The target was a type II toxin-antitoxin system RelE/ParE family toxin from Pseudorhizobium.

Target sequence: MAPRPILFSRLARHDLMNIWEWVATTSGDARASLVLSAIERGIFRLKDYPYLGPAKPEIAADARMLVVQRWLVLYTASDADIRIVRVVDGALDQDIIEWTTDFP

Starting nanobody, numbered sequentially along the chain: QVQLVESGGGLVQPGGRLRLSCAASGFTSSILLTQWYRQSPGTERELVAAIWAFAGDTDYGDSVKGRFTISRDNAKTTVYLEMNSLKPEDTATYYCSAITFFPDYWGRGTQVTVSS

Co-folded model of the target and the binder:
Amino acid sequence: MAPRPILFSRLARHDLMNIWEWVATTSGDARASLVLSAIERGIFRLKDYPYLGPAKPEIAADARMLVVQRWLVLYTASDADIRIVRVVDGALDQDIIEWTTDFP
Amino acid sequence: QVQLVESGGGLVQPGGRLRLSCAASGFTSSILLTQWYRQSPGTERELVAAIWAFAGDTDYGDSVKGRFTISRDNAKTTVYLEMNSLKPEDTATYYCSAITFFPDYWGRGTQVTVSS
């Protein structure tokens, strides 16, 4: 089976940048790198286990959610690709999470 | 200025080896994933290898697994593709790509030709 590409929405990229900046400012660059490493490792598992995160139709029809430490990786999986839609703090109110289809 | 510059391509005999380099400049901690793609005339672009910038995990296309190795230097500014046991079907233009916080970048490509 051909490997699925992993794509990031514009909002997911901003989410990751904001996580980096927040952690780097509060705890230093080394800690920020470890946080990003954990998120990337969680996303990497989706290559082999695309349906690892349970379905979350209350967020969007094809939404799935993978928990990585305190972070929620919101994504879709299909035969064609894995699309990372958002990466948000688990303490945020999930009712207000903006879902997007804007991928570069 | 932001750049990805590939080097190390060339003409090599079957069974030979090459090392491609992808030198990144103008980025720092903004890269999430670096990838090598290849494309030969009349075919679709093919993912060859990938390395995750923070986690360091690697992945390979089925056609190159066991023969190619992706790696990076300690400063994370250059990504390498070590190609061993090269075959004529590996002949292609090889492209380096970086997925960043925003946007994606592509190099201009480097030609690899494997022929007797």

All structures and effects described here came from comparing computed models, and none was measured.

## Candidate 1: A55S/F101R

A55S/F101R was predicted to be neutral, so the starting nanobody remained the reference, the design to beat. In CDR3, F101 had rested against the target's L16, M17 and W20. Arginine kept M17, reached H14 and formed a salt bridge with E21, perhaps offsetting the lost hydrophobic contact. In CDR2, S55 kept alanine's backbone hydrogen bond to target E40 but not the one to R41.

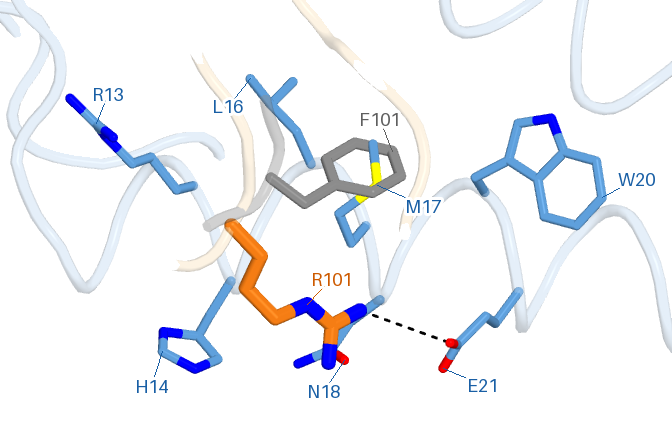
F101R near target L16, M17, W20 and E21, with the old side chain gray, the new one orange and target residues blue. Each close-up shows one of several predicted models, with close polar atoms joined by dashes; some don't hold up in repeat predictions, and the text doesn't count them.

## Candidate 2: F54Y/F102S

F54Y/F102S outperformed the reference in silico and replaced it. Like phenylalanine, Y54 in CDR2 lay against the target's helical residues W20, S33, L36, S37 and E40, but it added a backbone hydrogen bond with S37. In CDR3, S102 exchanged phenylalanine's contact with target R10 for a backbone hydrogen bond with R13. Either could have helped.

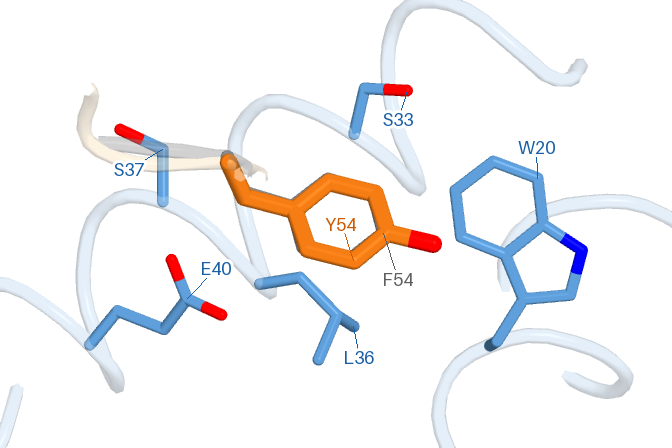
F54Y beside target W20, S33, L36, S37 and E40.

## Candidate 3: T100D

T100D scored far below the reference. Both threonine and aspartate at this CDR3 position only grazed target R13, so the contacts did not explain the drop. A new charge without a partner may have been costly.

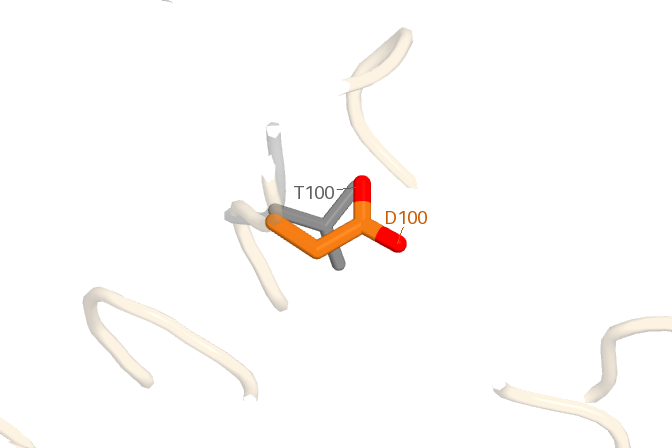
T100D, with no target residue close enough to be drawn.

## Candidate 4: W52Y/T100Y

With W52Y/T100Y, predicted binding was much weaker. W52 in CDR2 had spanned the target's strand residues I6 and F8 and helical residues E40, I43 and F44. The smaller tyrosine retained only E40 and F44, probably leaving a hydrophobic patch poorly covered. Y100 gained packing and a hydrogen bond with target W20, but the binder's Y54 lost its bond to S37, and F101 left L16. Neither substitution could be blamed alone.

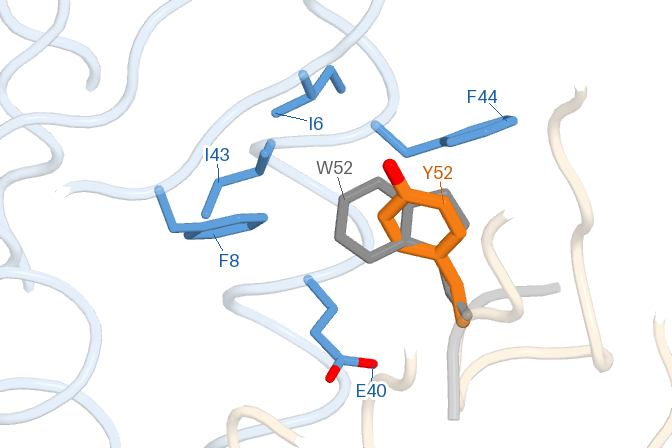
W52Y near target I6, F8, E40, I43 and F44.

## Candidate 5: A53G/Y54L

A53G/Y54L was expected to be a much weaker binder. No reliable pose emerged, so the new contacts were unknown. Leucine removed the ring that had met target W20, while glycine may have loosened CDR2 where A53 had made a backbone hydrogen bond with target E40.

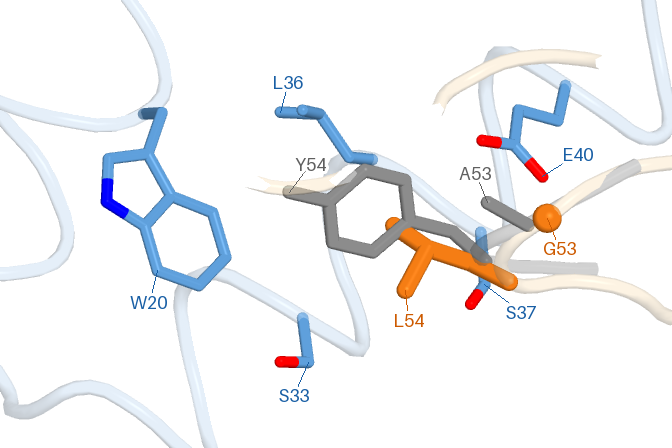
Y54L and A53G with target W20, S33, L36, S37 and E40.

## Candidate 6: D59S/S102P

D59S/S102P underperformed the reference in silico. Serine at CDR2 position 59 touched target F44 and K47 but could not keep aspartate's salt bridge with K47. Proline, which has no backbone NH, lost the hydrogen bond between S102 and target R13. Either loss might have mattered.

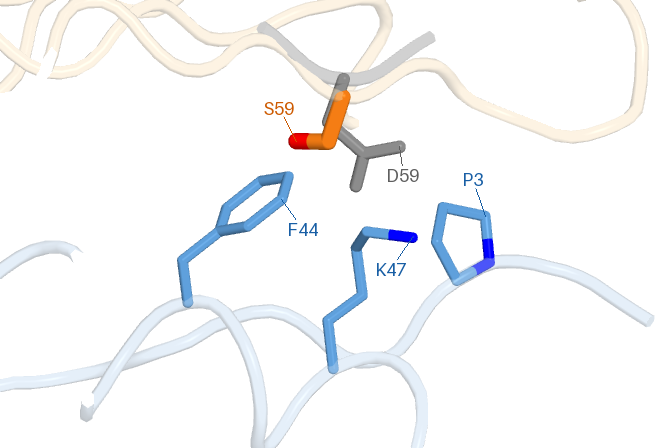
D59S near target P3, F44 and K47.

## Candidate 7: D59E

D59E scored about level with the reference and was not retained. The longer glutamate preserved both packing and the salt bridge with target K47, suggesting that charge mattered more here than length. A backbone bond between binder D62 and target M1 disappeared at no evident cost.

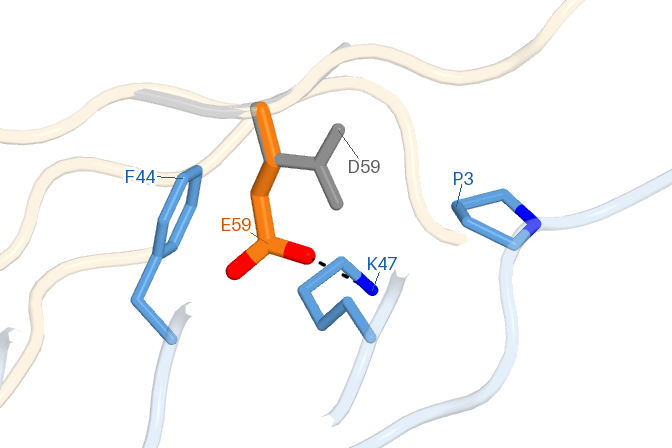
D59E near target P3, F44 and K47.

## Candidate 8: L32Y/Y54N

L32Y/Y54N was predicted to be strongly deleterious. The complex could not be modelled with confidence. Tyrosine may have been too bulky where L32, in CDR1, had met target L16, and asparagine removed the broad aromatic contact at binder position 54.

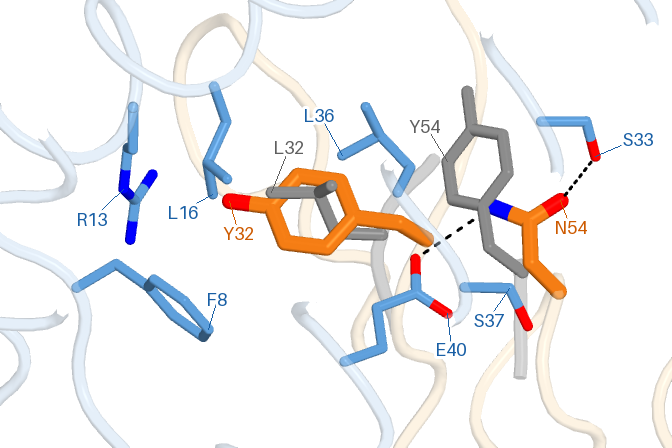
Y54N and L32Y with target F8, R13, L16, S33, L36, S37 and E40.

## Candidate 9: Y54Q

Y54Q scored far below the reference. Glutamine still lay against target L36, S37 and E40 and made a hydrogen bond with S33, but it lost W20 and the backbone bond with S37. A flexible polar side chain was apparently a poor substitute for a flat ring against this partly hydrophobic surface.

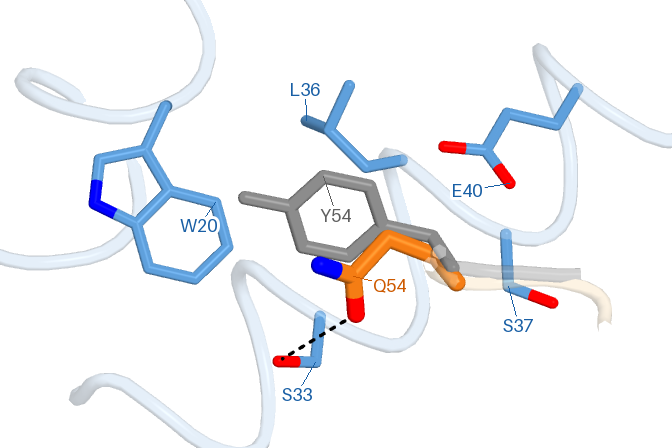
Y54Q beside target W20, S33, L36, S37 and E40.

## Candidate 10: A53T/D57V

Predicted binding was essentially unchanged by A53T/D57V, and the reference stayed. In CDR2, T53 only brushed target E40, losing alanine's backbone bond. V57 gave up the salt bridge with target R41 but still contacted F44, as D59 now did too. Hydrophobic contact may have compensated, and the bridge seemed dispensable in this combination.

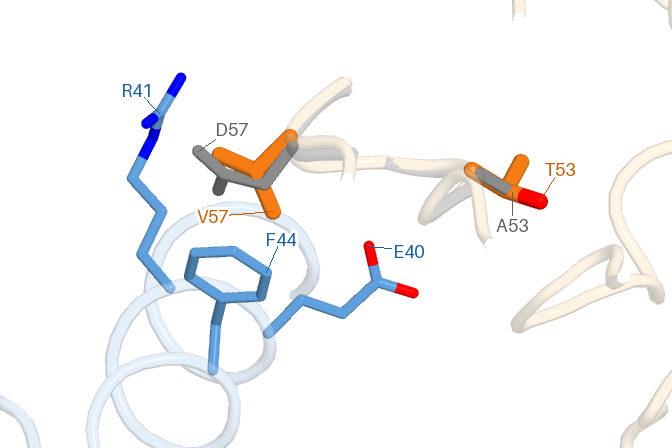
D57V and A53T near target E40, R41 and F44.

## Candidate 11: Y54F

The reversion Y54F was expected to be a weaker binder. Phenylalanine covered the same target residues as tyrosine, including W20, but lacked the backbone hydrogen bond with S37. This isolated the hydroxyl as useful and suggested that F54Y had contributed to candidate 2's gain. The penalty was smaller than for glutamine, consistent with the ring doing much of the work.

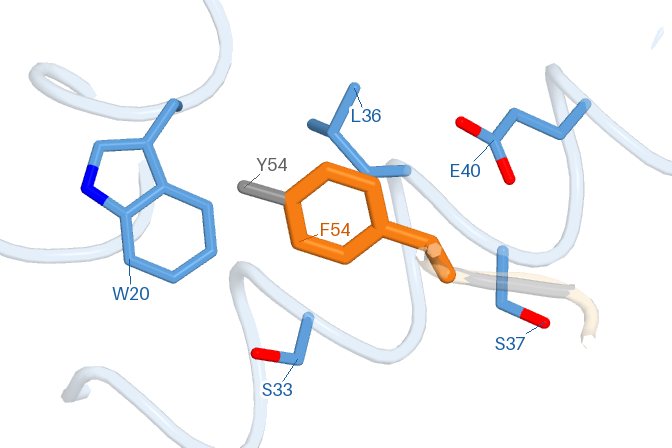
Y54F beside target W20, S33, L36, S37 and E40.

## Candidate 12: Y54N/D104E

Y54N/D104E underperformed by a wide margin in silico. N54 made hydrogen bonds with target S33 and E40 but, like glutamine, lost W20. In CDR3, D104 had formed a salt bridge with target R13, whereas glutamate found no lasting contact despite carrying the same charge. The two effects could not be separated.

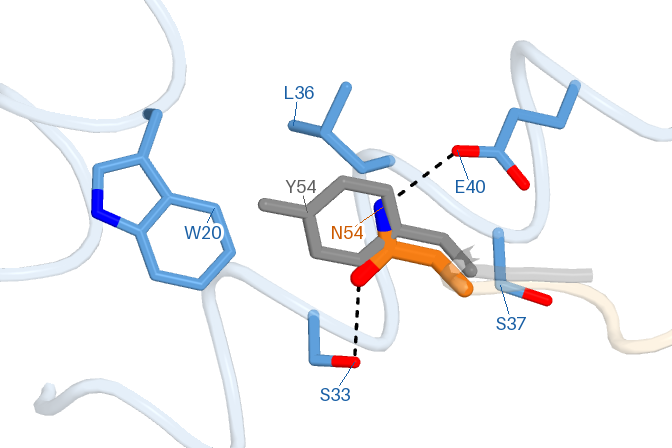
Y54N beside target W20, S33, L36, S37 and E40.

## Candidate 13: I99Y/S102P

For I99Y/S102P, predicted binding was far weaker. No dependable pose was obtained. I99 in CDR3 had sat at the edge of target I6, F8 and R13, where tyrosine may not have fitted. Proline again replaced the serine that had bonded with R13, and may have constrained the loop.

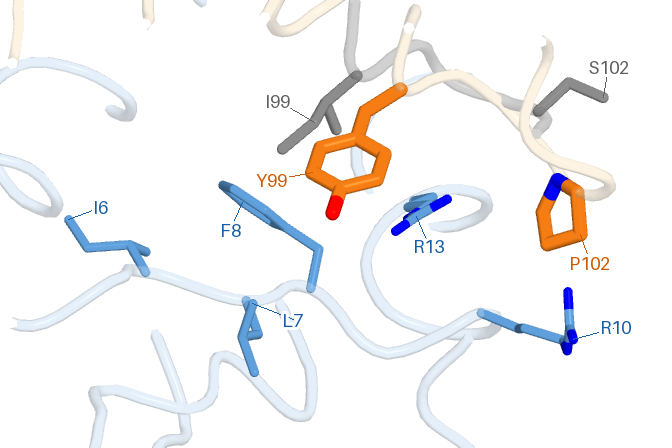
I99Y and S102P with target I6, F8, R10 and R13.

## Candidate 14: A55S/P103G

A55S/P103G was predicted to be beneficial and became the reference. S55 kept the backbone bond with target E40 and now touched S37, but lost contact with R41. Glycine, like proline at this CDR3 position, scarcely reached target R13, and S102 lost its bond there. These contacts offered no clear explanation. Glycine may have let the loop relax, but neither substitution was tested alone.

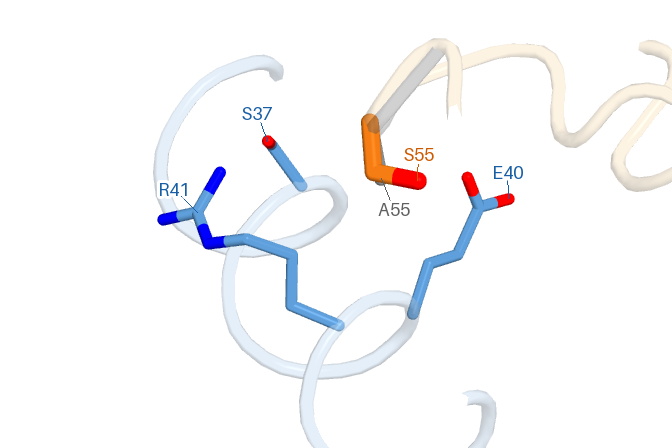
A55S near target S37, E40 and R41.

## Candidate 15: L32H/I99M

L32H/I99M scored far below the new reference. The more polar H32 abandoned leucine's contact with target L16 and only skimmed L36 and E40. M99 kept target F8 and added R13, while binder F101 lost W20. Disrupted hydrophobic packing was a plausible cause, although it could not be assigned to one substitution.

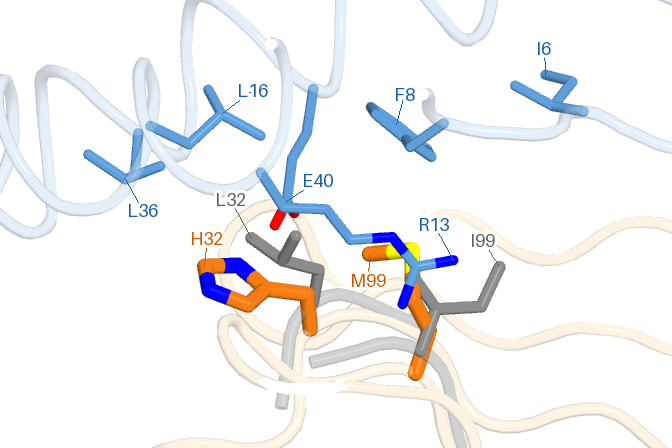
L32H and I99M with target I6, F8, R13, L16, L36 and E40.

## Candidate 16: L33Y/S55N

L33Y/S55N was expected to be a far weaker binder. Its placement on the target was uncertain. L33 in CDR1 had made no consistent target contact, so tyrosine may have disturbed the nanobody's own loops. Alternatively, asparagine may have crowded the site where S55 had met target S37 and E40.

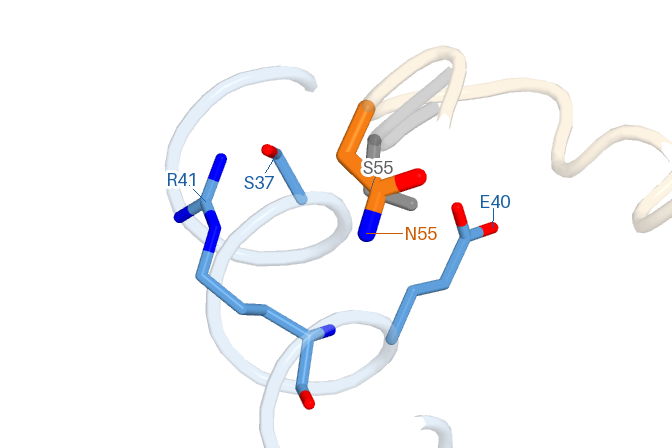
S55N near target S37, E40 and R41.

## Candidate 17: T100D

T100D, now made on the updated reference, was predicted to be deleterious, though less severely than before. Again both residues made only marginal contact with target R13. The penalty thus held in both backgrounds without an explanation in the contacts.

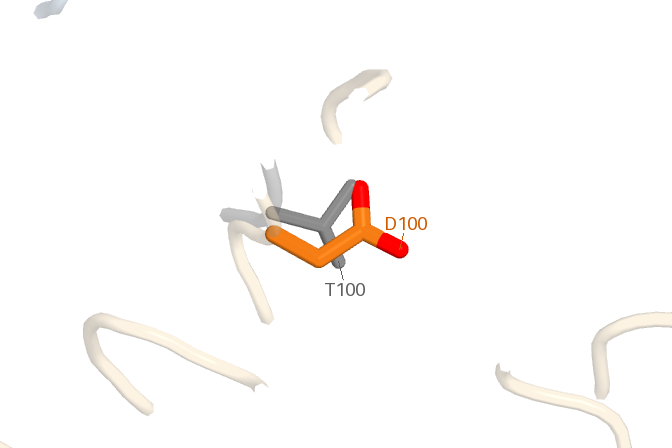
T100D, with no target residue near enough to be shown.

## Candidate 18: A53H

A53H outperformed the reference in silico and was retained. In that reference, A53 had hardly touched target E40, whereas H53 made a backbone hydrogen bond with it. Binder L32 also gained contact with target F8, and S55 with R41, although D62 lost its bond to M1. Histidine may therefore have helped by seating the neighbouring loops more closely.

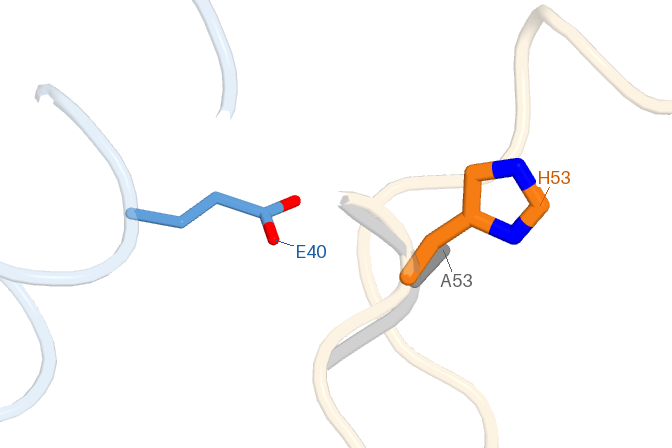
A53H beside target E40.

## What the predictions favored

Candidate 18 was the best design overall. It carried A53H/F54Y/A55S/F102S/P103G and scored far above the starting nanobody, with a confidently modelled interface.

Final sequence: QVQLVESGGGLVQPGGRLRLSCAASGFTSSILLTQWYRQSPGTERELVAAIWHYSGDTDYGDSVKGRFTISRDNAKTTVYLEMNSLKPEDTATYYCSAITFSGDYWGRGTQVTVSS

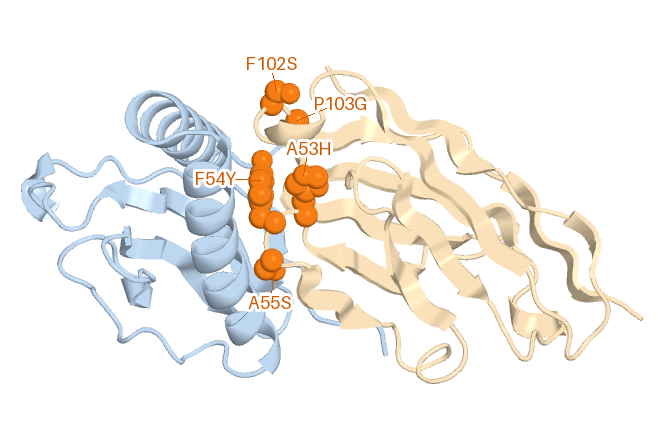
The final complex, with the target pale blue, the binder pale orange and side chains that differ from the start as orange spheres.

The predictions favored an aromatic core in CDR2. The best-supported preference was tyrosine at binder position 54, covering the target surface from W20 to E40 and bonding with S37. W52 bridged the target's I6/F8 strand and the helix bearing I43 and F44, although its only replacement came in a pair. Histidine was preferred to alanine at 53, and a small residue suited 55, both making backbone bonds with target E40.

Around this core, the best design kept hydrophobic L32, I99 and F101 against target F8, L16, M17 and W20. Acidic side chains met the target's basic ones: aspartate or glutamate at 59 for K47, D104 for R13, and the apparently replaceable D57 for R41. Small residues at 102 and 103 accompanied the gains, without individual credit.

The predictions argued most clearly against losing the ring at binder position 54 or placing aspartate at 100. On the weaker evidence of paired substitutions, they also disfavored shrinking W52, proline at 102, larger or more polar replacements at 32, 33, 55 and 99 such as those tried in candidates 8, 13, 15 and 16, and changes that broke the salt bridges with target K47 or R13.